Substitutions in a nanobody against FlbD

The target is the flagellar protein FlbD: MIAVTRRNGTCFALNPDLIERVEATPDTVITLVGGTRYVVTESVEQVVAEVRDFRAAVISAADFVQHSPSQRAGLHAVRDSDI

The starting nanobody is: EVQLVESGGGLVQPGGSLRLSCAASGRTSGLAIMAWFRQAPGQEREFVAGILILPERVLYADSVRGRFTNSRDNSKNTLYLQMNSLRAEDTAVYYCAAVEMPDEVNIGNENDYAYWGQGTLVTVSS

A model of the two together, with the target as the first chain:
Amino acid sequence: MIAVTRRNGTCFALNPDLIERVEATPDTVITLVGGTRYVVTESVEQVVAEVRDFRAAVISAADFVQHSPSQRAGLHAVRDSDI
Amino acid sequence: EVQLVESGGGLVQPGGSLRLSCAASGRTSGLAIMAWFRQAPGQEREFVAGILILPERVLYADSVRGRFTNSRDNSKNTLYLQMNSLRAEDTAVYYCAAVEMPDEVNIGNENDYAYWGQGTLVTVSS
């Protein structure tokens, strides 16, 4: 999830998978796919950076699973010579 | 389905320190946010500190910023609250709370959290 702040200082976490678009007019407005809108104090650039960081963290977590000890066991089974 | 168990509460003098722990068990892989709330006698439950799990991001109430440190041990699914420079107004029952990946969460609103611990009492008294 990403953290954003409404104008009144209220801090929200949003699921970035639900973000349809982010606009500046001149305030930053986050529109969710369901049509819900949030006016936030973060810039469009800050929101984009938070979404990017979330996506990067998801990819890193997936890479960690692929390099787990159970993957070495599979590689051992693929060794022709049973080295 | 998710169980939260707090520990580490107790009696401490003003200016002292305590470390609270919240152990999460069960279906914890779906948790998106963990938080600490507290409730003093006769008061509403209030947000203390929260943590977004992925990517990790720590948030504090203004009243505790710089004195409390919220952290998480990912390998143990344990949330910690290191409380330093304790004051009499920090006396409360401290609760661990968590929620799975919702569409949205008001991080400071107790009603947006699905899982709660039993609480641990912290008393700051001279």

Everything said here about binding, structures and outcomes alike, comes from computation rather than measurement.

Round 1. The starting nanobody is the first parent sequence, the design to beat. Its L52, in CDR2, rests against target I2 and A3; in CDR3, N106 touches target F12, and I107 contacts target C11, F12 and A13, with a backbone hydrogen bond to C11. What does L52F+N106D+I107L do? Prediction: The modelled interaction gets weaker, and the substitutions are dropped. No reliable pose emerges to show which is responsible.

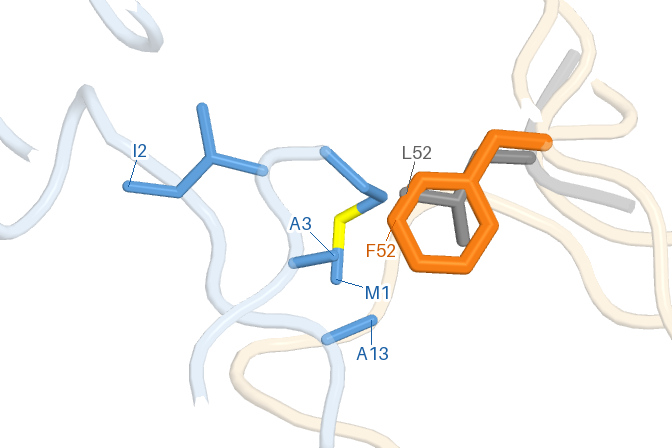
L52F beside target M1, I2, A3 and A13, with the old side chain gray, the new one orange and target residues blue. Only one of the repeated predictions is pictured each time, with dashes for its possible hydrogen bonds; some don't hold up in repeat predictions, and the text doesn't count them.

Round 2. Binder R57 forms a salt bridge with target E50 and hydrogen-bonds to the backbone of target A3. Binder D103 pairs backbones with target N15 and touches L18. How does R57K+D103L fare? Prediction: The pair is harmful and is discarded. The pose is uncertain, but lysine may be unable to bridge both of arginine's partners.

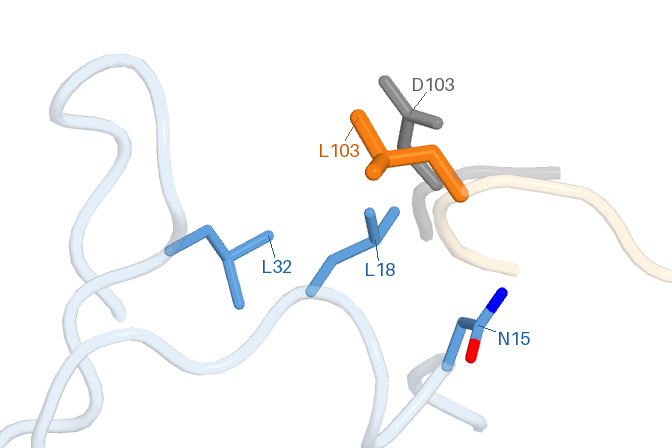
D103L near target N15, L18 and L32.

Round 3. What if L52F+N106L alters the contacts with target I2, A3 and F12 while sparing binder I107? Prediction: Modelled binding weakens, with no dependable pose, so the parent sequence stays. L52F is shared with round 1, suggesting that its ring crowds the site, though it is never tested alone.

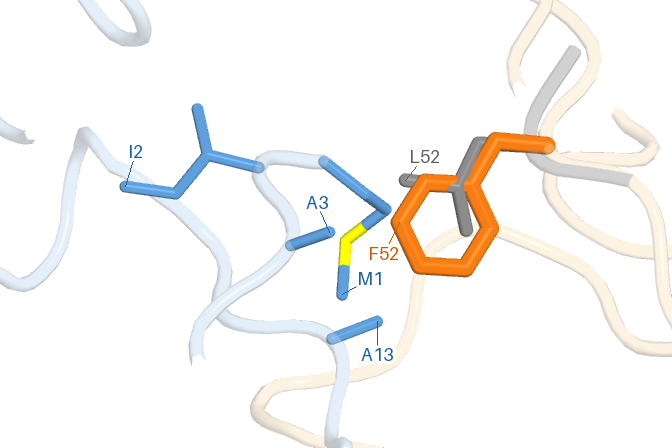
L52F among target M1, I2, A3 and A13.

Round 4. Binder I33, in CDR1, touches target M1, while D103 and N106 meet target N15, L18 and F12. What follows from I33L+D103E+N106H? Prediction: The set is harmless but is not adopted. The longer E103 also reaches target L32, and binder V105 picks up M1. However, L33 loses steady contact and H106 only grazes target C11 and F12, so gains and losses may cancel.

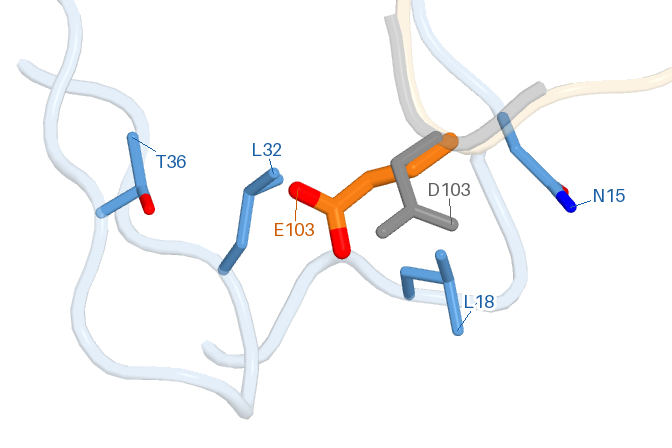
D103E with target N15, L18, L32 and T36.

Round 5. Binder A32 lies against target M1, and D103 and V105 pair backbones with target N15 and A13. What is expected of A32N+D103H+V105P? Prediction: The modelled interaction gets much weaker, and the set is rejected. There is no trustworthy pose, but proline lacks an amide hydrogen and could disrupt pairing with the target strand.

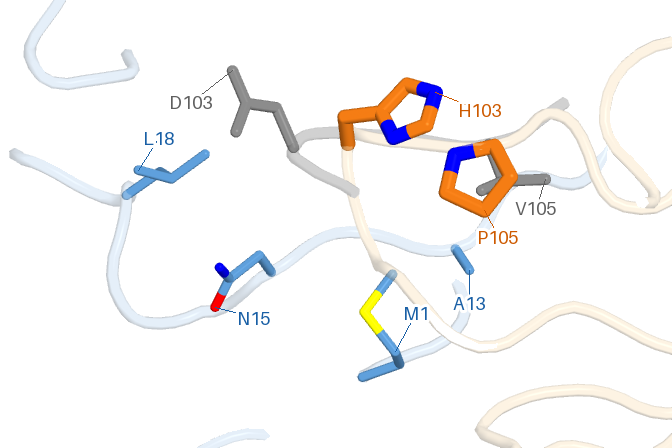
V105P and D103H beside target M1, A13, N15 and L18.

Round 6. Binder L59, in CDR2, contacts target C11, next to where N106 meets target F12. Does L59I+N106G matter? Prediction: Modelled binding is about unchanged, and the parent sequence stands. I59 keeps the C11 contact while G106 merely brushes C11 and F12, suggesting that the asparagine contributes little.

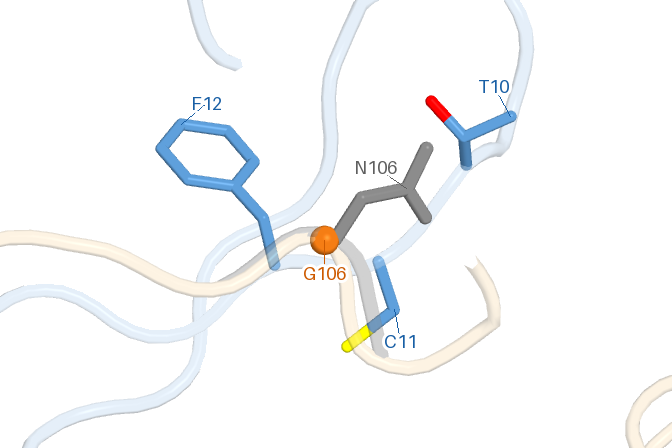
N106G near target T10, C11 and F12.

Round 7. Binder L54 makes a backbone hydrogen bond with target M1 and leans on the target helix at A57 and V58; binder D103 meets N15 and L18. What does L54G+D103E bring? Prediction: It is harmless, though not kept. G54 only skims the helix, and binder P55 loses target A57. New contacts from E103 to target L32 and from V105 to target M1 may compensate.

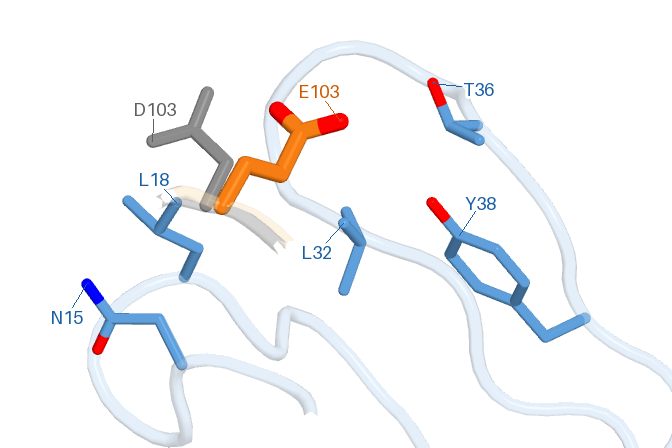
D103E among target N15, L18, L32, T36 and Y38.

Round 8. Binder L59 and I107 both touch target C11, I107 also covers F12 and A13, and binder M101 meets target M1 and F54. How do the aromatics of L59Y+M101F+I107W perform? Prediction: They weaken the modelled interaction and are dropped. The rings may be too bulky here, although no clear pose confirms this.

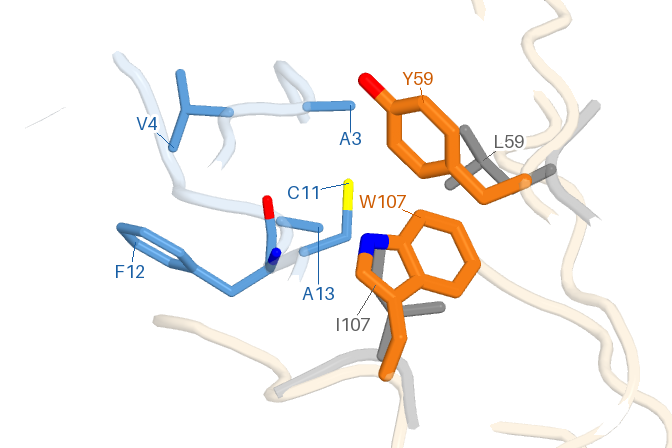
I107W and L59Y with target A3, V4, C11, F12 and A13.

Round 9. Binder I33 contacts target M1, and P55 sits against target F54 and A57. What happens when I33V+P55A trims both? Prediction: Trimming is harmful, so the parent sequence remains. Lost hydrophobic contact or a looser CDR2 could be responsible, but the pose is too uncertain to tell.

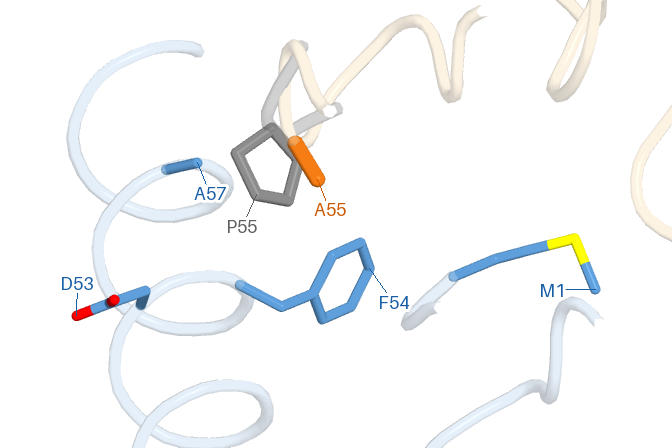
P55A near target M1, D53, F54 and A57.

Round 10. Binder M101 rests on target M1 and F54, while V105 pairs with the backbone of target A13. What is the effect of M101L+V105Y? Prediction: A much weaker modelled interaction rules the pair out. No convincing pose results; as in round 5, replacing the strand-favoring valine may disturb backbone pairing.

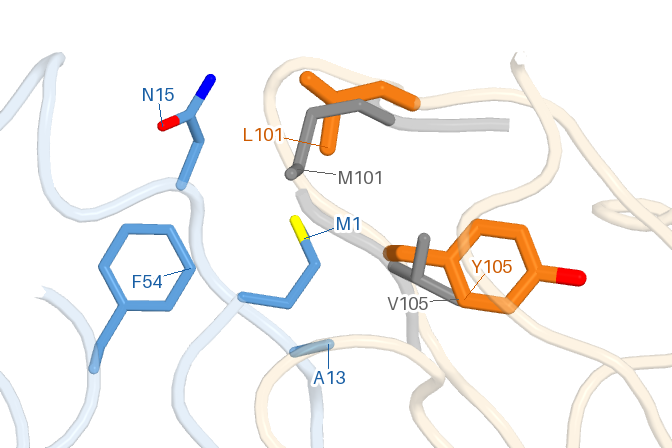
V105Y and M101L beside target M1, A13, N15 and F54.

Round 11. Binder A32 touches target M1, P55 meets target F54 and A57, and G108 grazes target C11. Where does A32Y+P55K+G108R lead? Prediction: The set is very harmful and is discarded. Three compact residues become large, so crowding is plausible, but the binder cannot be placed reliably.

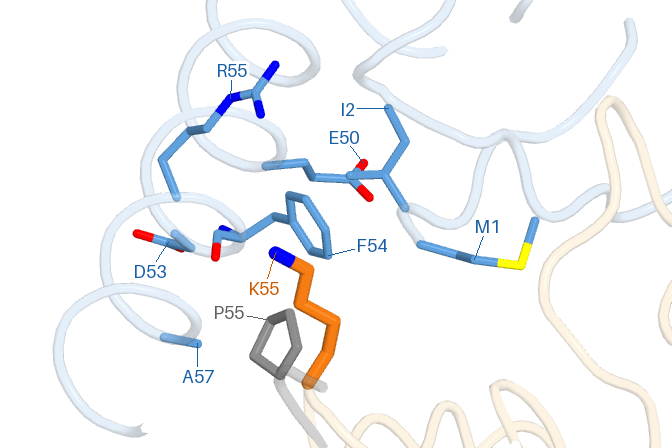
P55K, overlaid on the parent's pose, near target E50, D53, F54 and A57.

Round 12. A32G+P55W shrinks the binder residue facing target M1 and enlarges the one facing target F54 and A57. What results? Prediction: The modelled interaction weakens, and neither substitution is kept. The pose is unresolved, though all three sets replacing P55 fare worse, hinting that proline shapes this loop.

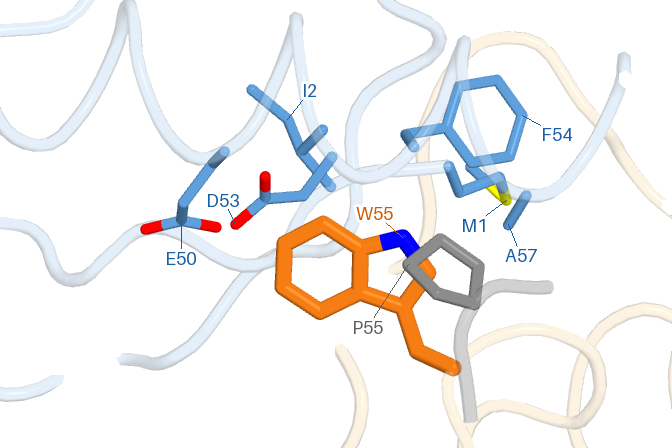
P55W with target M1, D53, F54 and A57.

Round 13. Binder D103 still meets target N15 and L18, and N106 still touches target F12. How does D103E+N106T compare? Prediction: The modelled interaction gets stronger, and this becomes the parent sequence. E103 adds target L32, and T106 hydrogen-bonds to target R6. Binder E104 trades its hydrogen bond to target Y38 for a salt bridge with R6 and contact with F12 and L14, while binder I107 loses A13. Since D103E brings no net gain in rounds 4 and 7, the new network around R6 is the likelier cause.

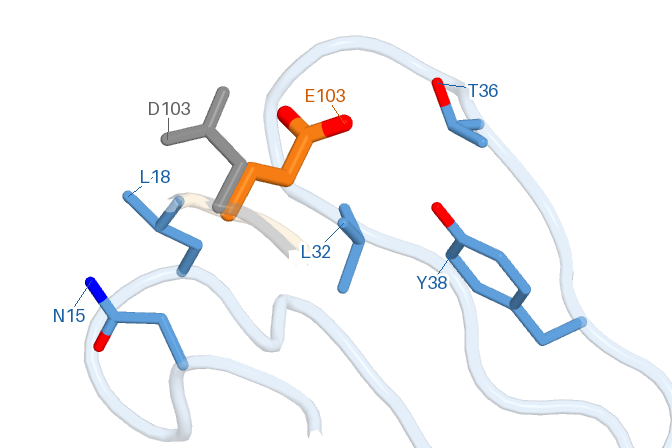
D103E beside target N15, L18, L32, T36 and Y38.

Round 14. Binder E103 now contacts target N15, L18 and L32, and T106 bonds to target R6. What does E103D+T106G do? Prediction: It is harmful and is not retained. The L32 contact and threonine's hydrogen bond vanish, and binder E104 gives up R6, F12 and L14 to bond with target Y38 again. This suggests that T106 helps position E104, though position 103 may contribute.

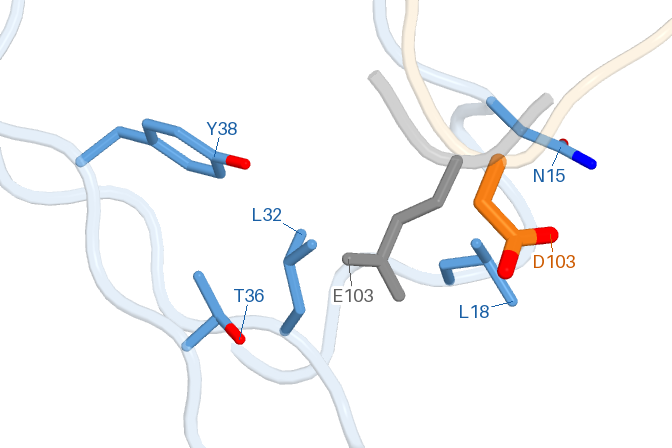
E103D near target N15, L18, L32, T36 and Y38.

Round 15. Binder R57 and E104 form salt bridges with target E50 and R6, respectively, and E103 lies against target L18 and L32. What comes of R57E+E103Y+E104D? Prediction: Modelled binding gets far weaker, leaving the parent sequence in place. No pose is dependable, but E57 could repel target E50, and the shorter D104 may not reach R6.

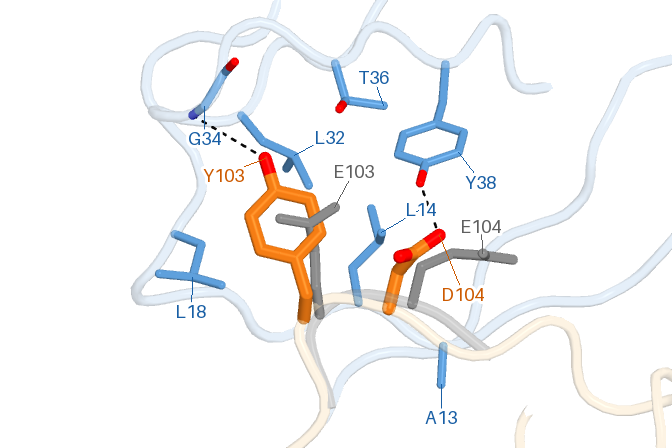
E103Y and E104D among target L14, L18, L32 and Y38.

Round 16. The binder's own V58, in CDR2, has no lasting target contact, whereas E103 meets target N15, L18 and L32. How does V58K+E103P fare? Prediction: The pair is helpful and enters the parent sequence. P103 loses L32 but keeps L18 and the backbone bond to N15. Binder M101 gains a backbone hydrogen bond to N15, and E104 regains its bond to target Y38. Proline may hold CDR3 in a suitable shape, although K58, also without steady contact, could act indirectly.

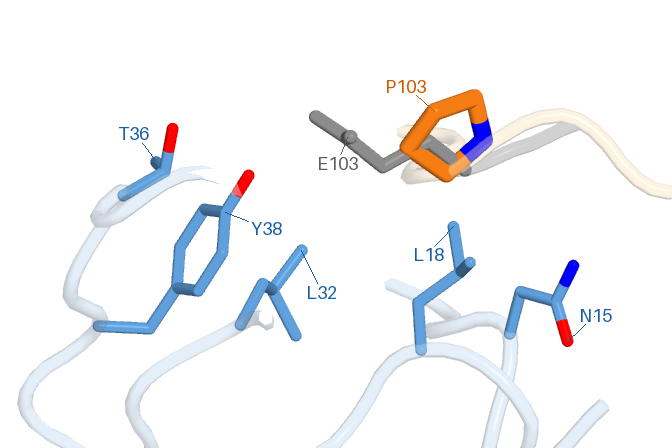
E103P with target N15, L18, L32, T36 and Y38.

Round 17. Binder I33 touches target M1, and P103 meets target N15 and L18. What is expected from I33M+P103Y? Prediction: The modelled interaction gets much weaker, and both are dropped. Y103 keeps proline's contacts, but M33 no longer holds M1. Binder M101 loses its bond to N15, E104 loses target F12, and P55 loses target D53. These scattered losses may reflect a looser CDR3, poorer packing around M1, or both.

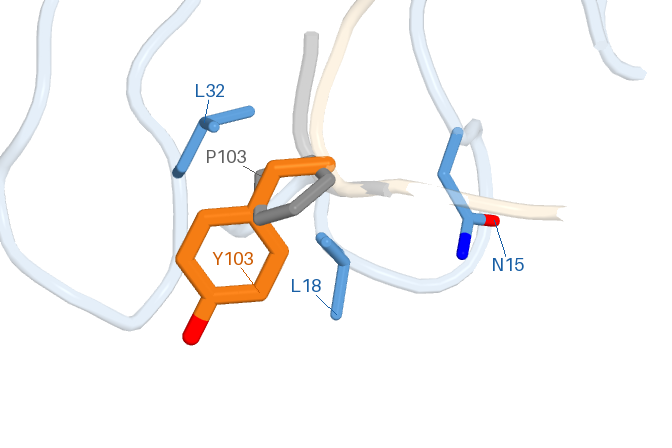
P103Y beside target N15, L18 and L32.

Round 18. Binder P102 rests on target M1, while binder E56 and Y113 make no persistent target contact. What does E56G+P102A+Y113W change? Prediction: A stronger modelled interaction makes this the parent sequence. A102 only brushes target M1 and N15, and G56 and W113 still lack steady contact. In CDR2, L54 recovers a lapsed backbone bond to M1 and adds target F54, L59 replaces R57 in packing against target A3, and P55 leaves target F54 and A57. The benefit may come from this resettling, but no single substitution can be credited.

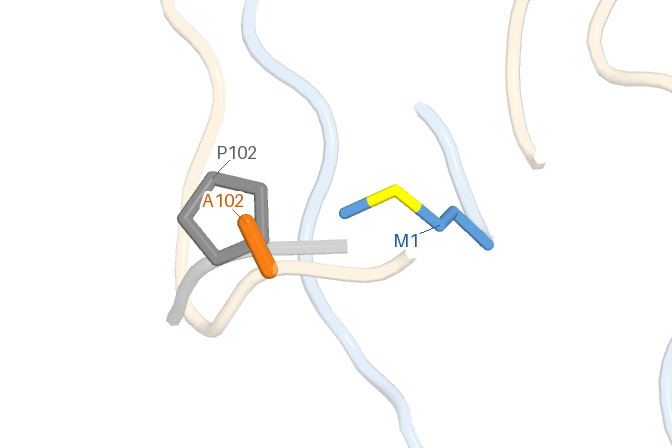
P102A next to target M1.

Round 19. Binder A102 lightly touches target M1 and N15, and T106 now only skims target R6, T10, C11 and F12. What happens with A102W+T106Y? Prediction: The pair is harmful and is set aside. W102 adds no contact. Y106 hydrogen-bonds to R6 and lies against R6, T10 and F12, but binder E104 loses its salt bridge and its contacts with F12 and L14. Tyrosine seems to displace a more valuable neighbor.

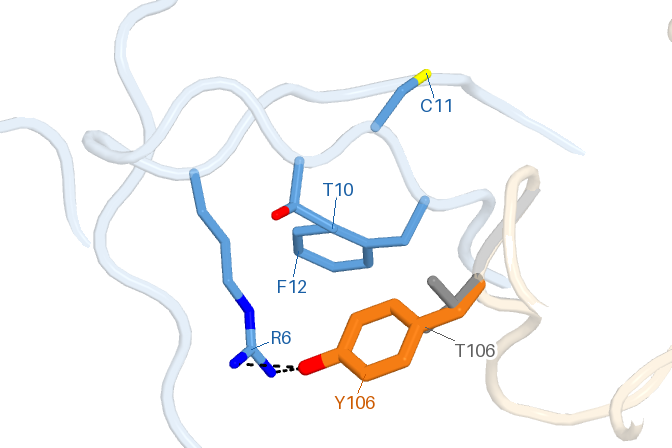
T106Y among target R6, T10, C11 and F12.

The best design comes from round 18, carries E56G+V58K+P102A+D103P+N106T+Y113W, and is predicted to bind far better than the start, with a confidently modelled interface: EVQLVESGGGLVQPGGSLRLSCAASGRTSGLAIMAWFRQAPGQEREFVAGILILPGRKLYADSVRGRFTNSRDNSKNTLYLQMNSLRAEDTAVYYCAAVEMAPEVTIGNENDWAYWGQGTLVTVSS

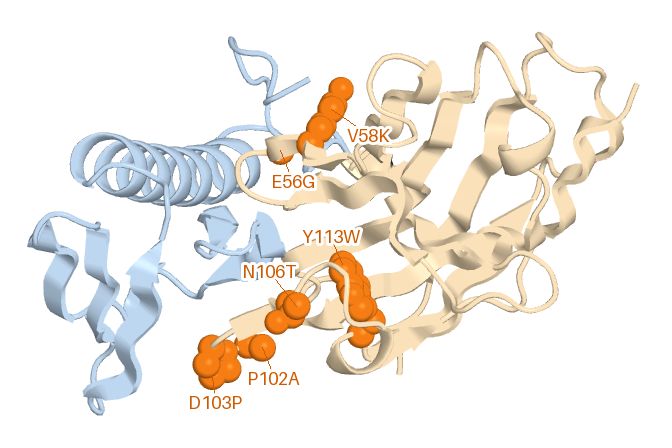
The final complex, with FlbD pale blue, the nanobody pale orange and side chains that differ from the start as orange spheres.

The predictions favor a binder whose CDR3 runs along the FlbD strand, with positions 103, 105 and 107 making backbone hydrogen bonds to target N15, A13 and C11. The preferred residues are proline at 103 and the beta-branched V105 and I107. Glutamate at 104 reaches target R6 and Y38, and a modest threonine at 106 appears to leave it room.

Elsewhere, the favored designs surround target M1 with the nonpolar A32, I33 and M101, set L52 and L59 against target I2 and A3, and place L54 and P55 by the target helix, with R57 supplying a positive charge opposite target E50. Sets that put aromatics at 52, 103, 105 or 107, introduce tyrosine at 106, replace P55 or V105, or reverse the charge at 57 are predicted to weaken binding. Because every round changes several residues, these preferences for individual positions remain inferences.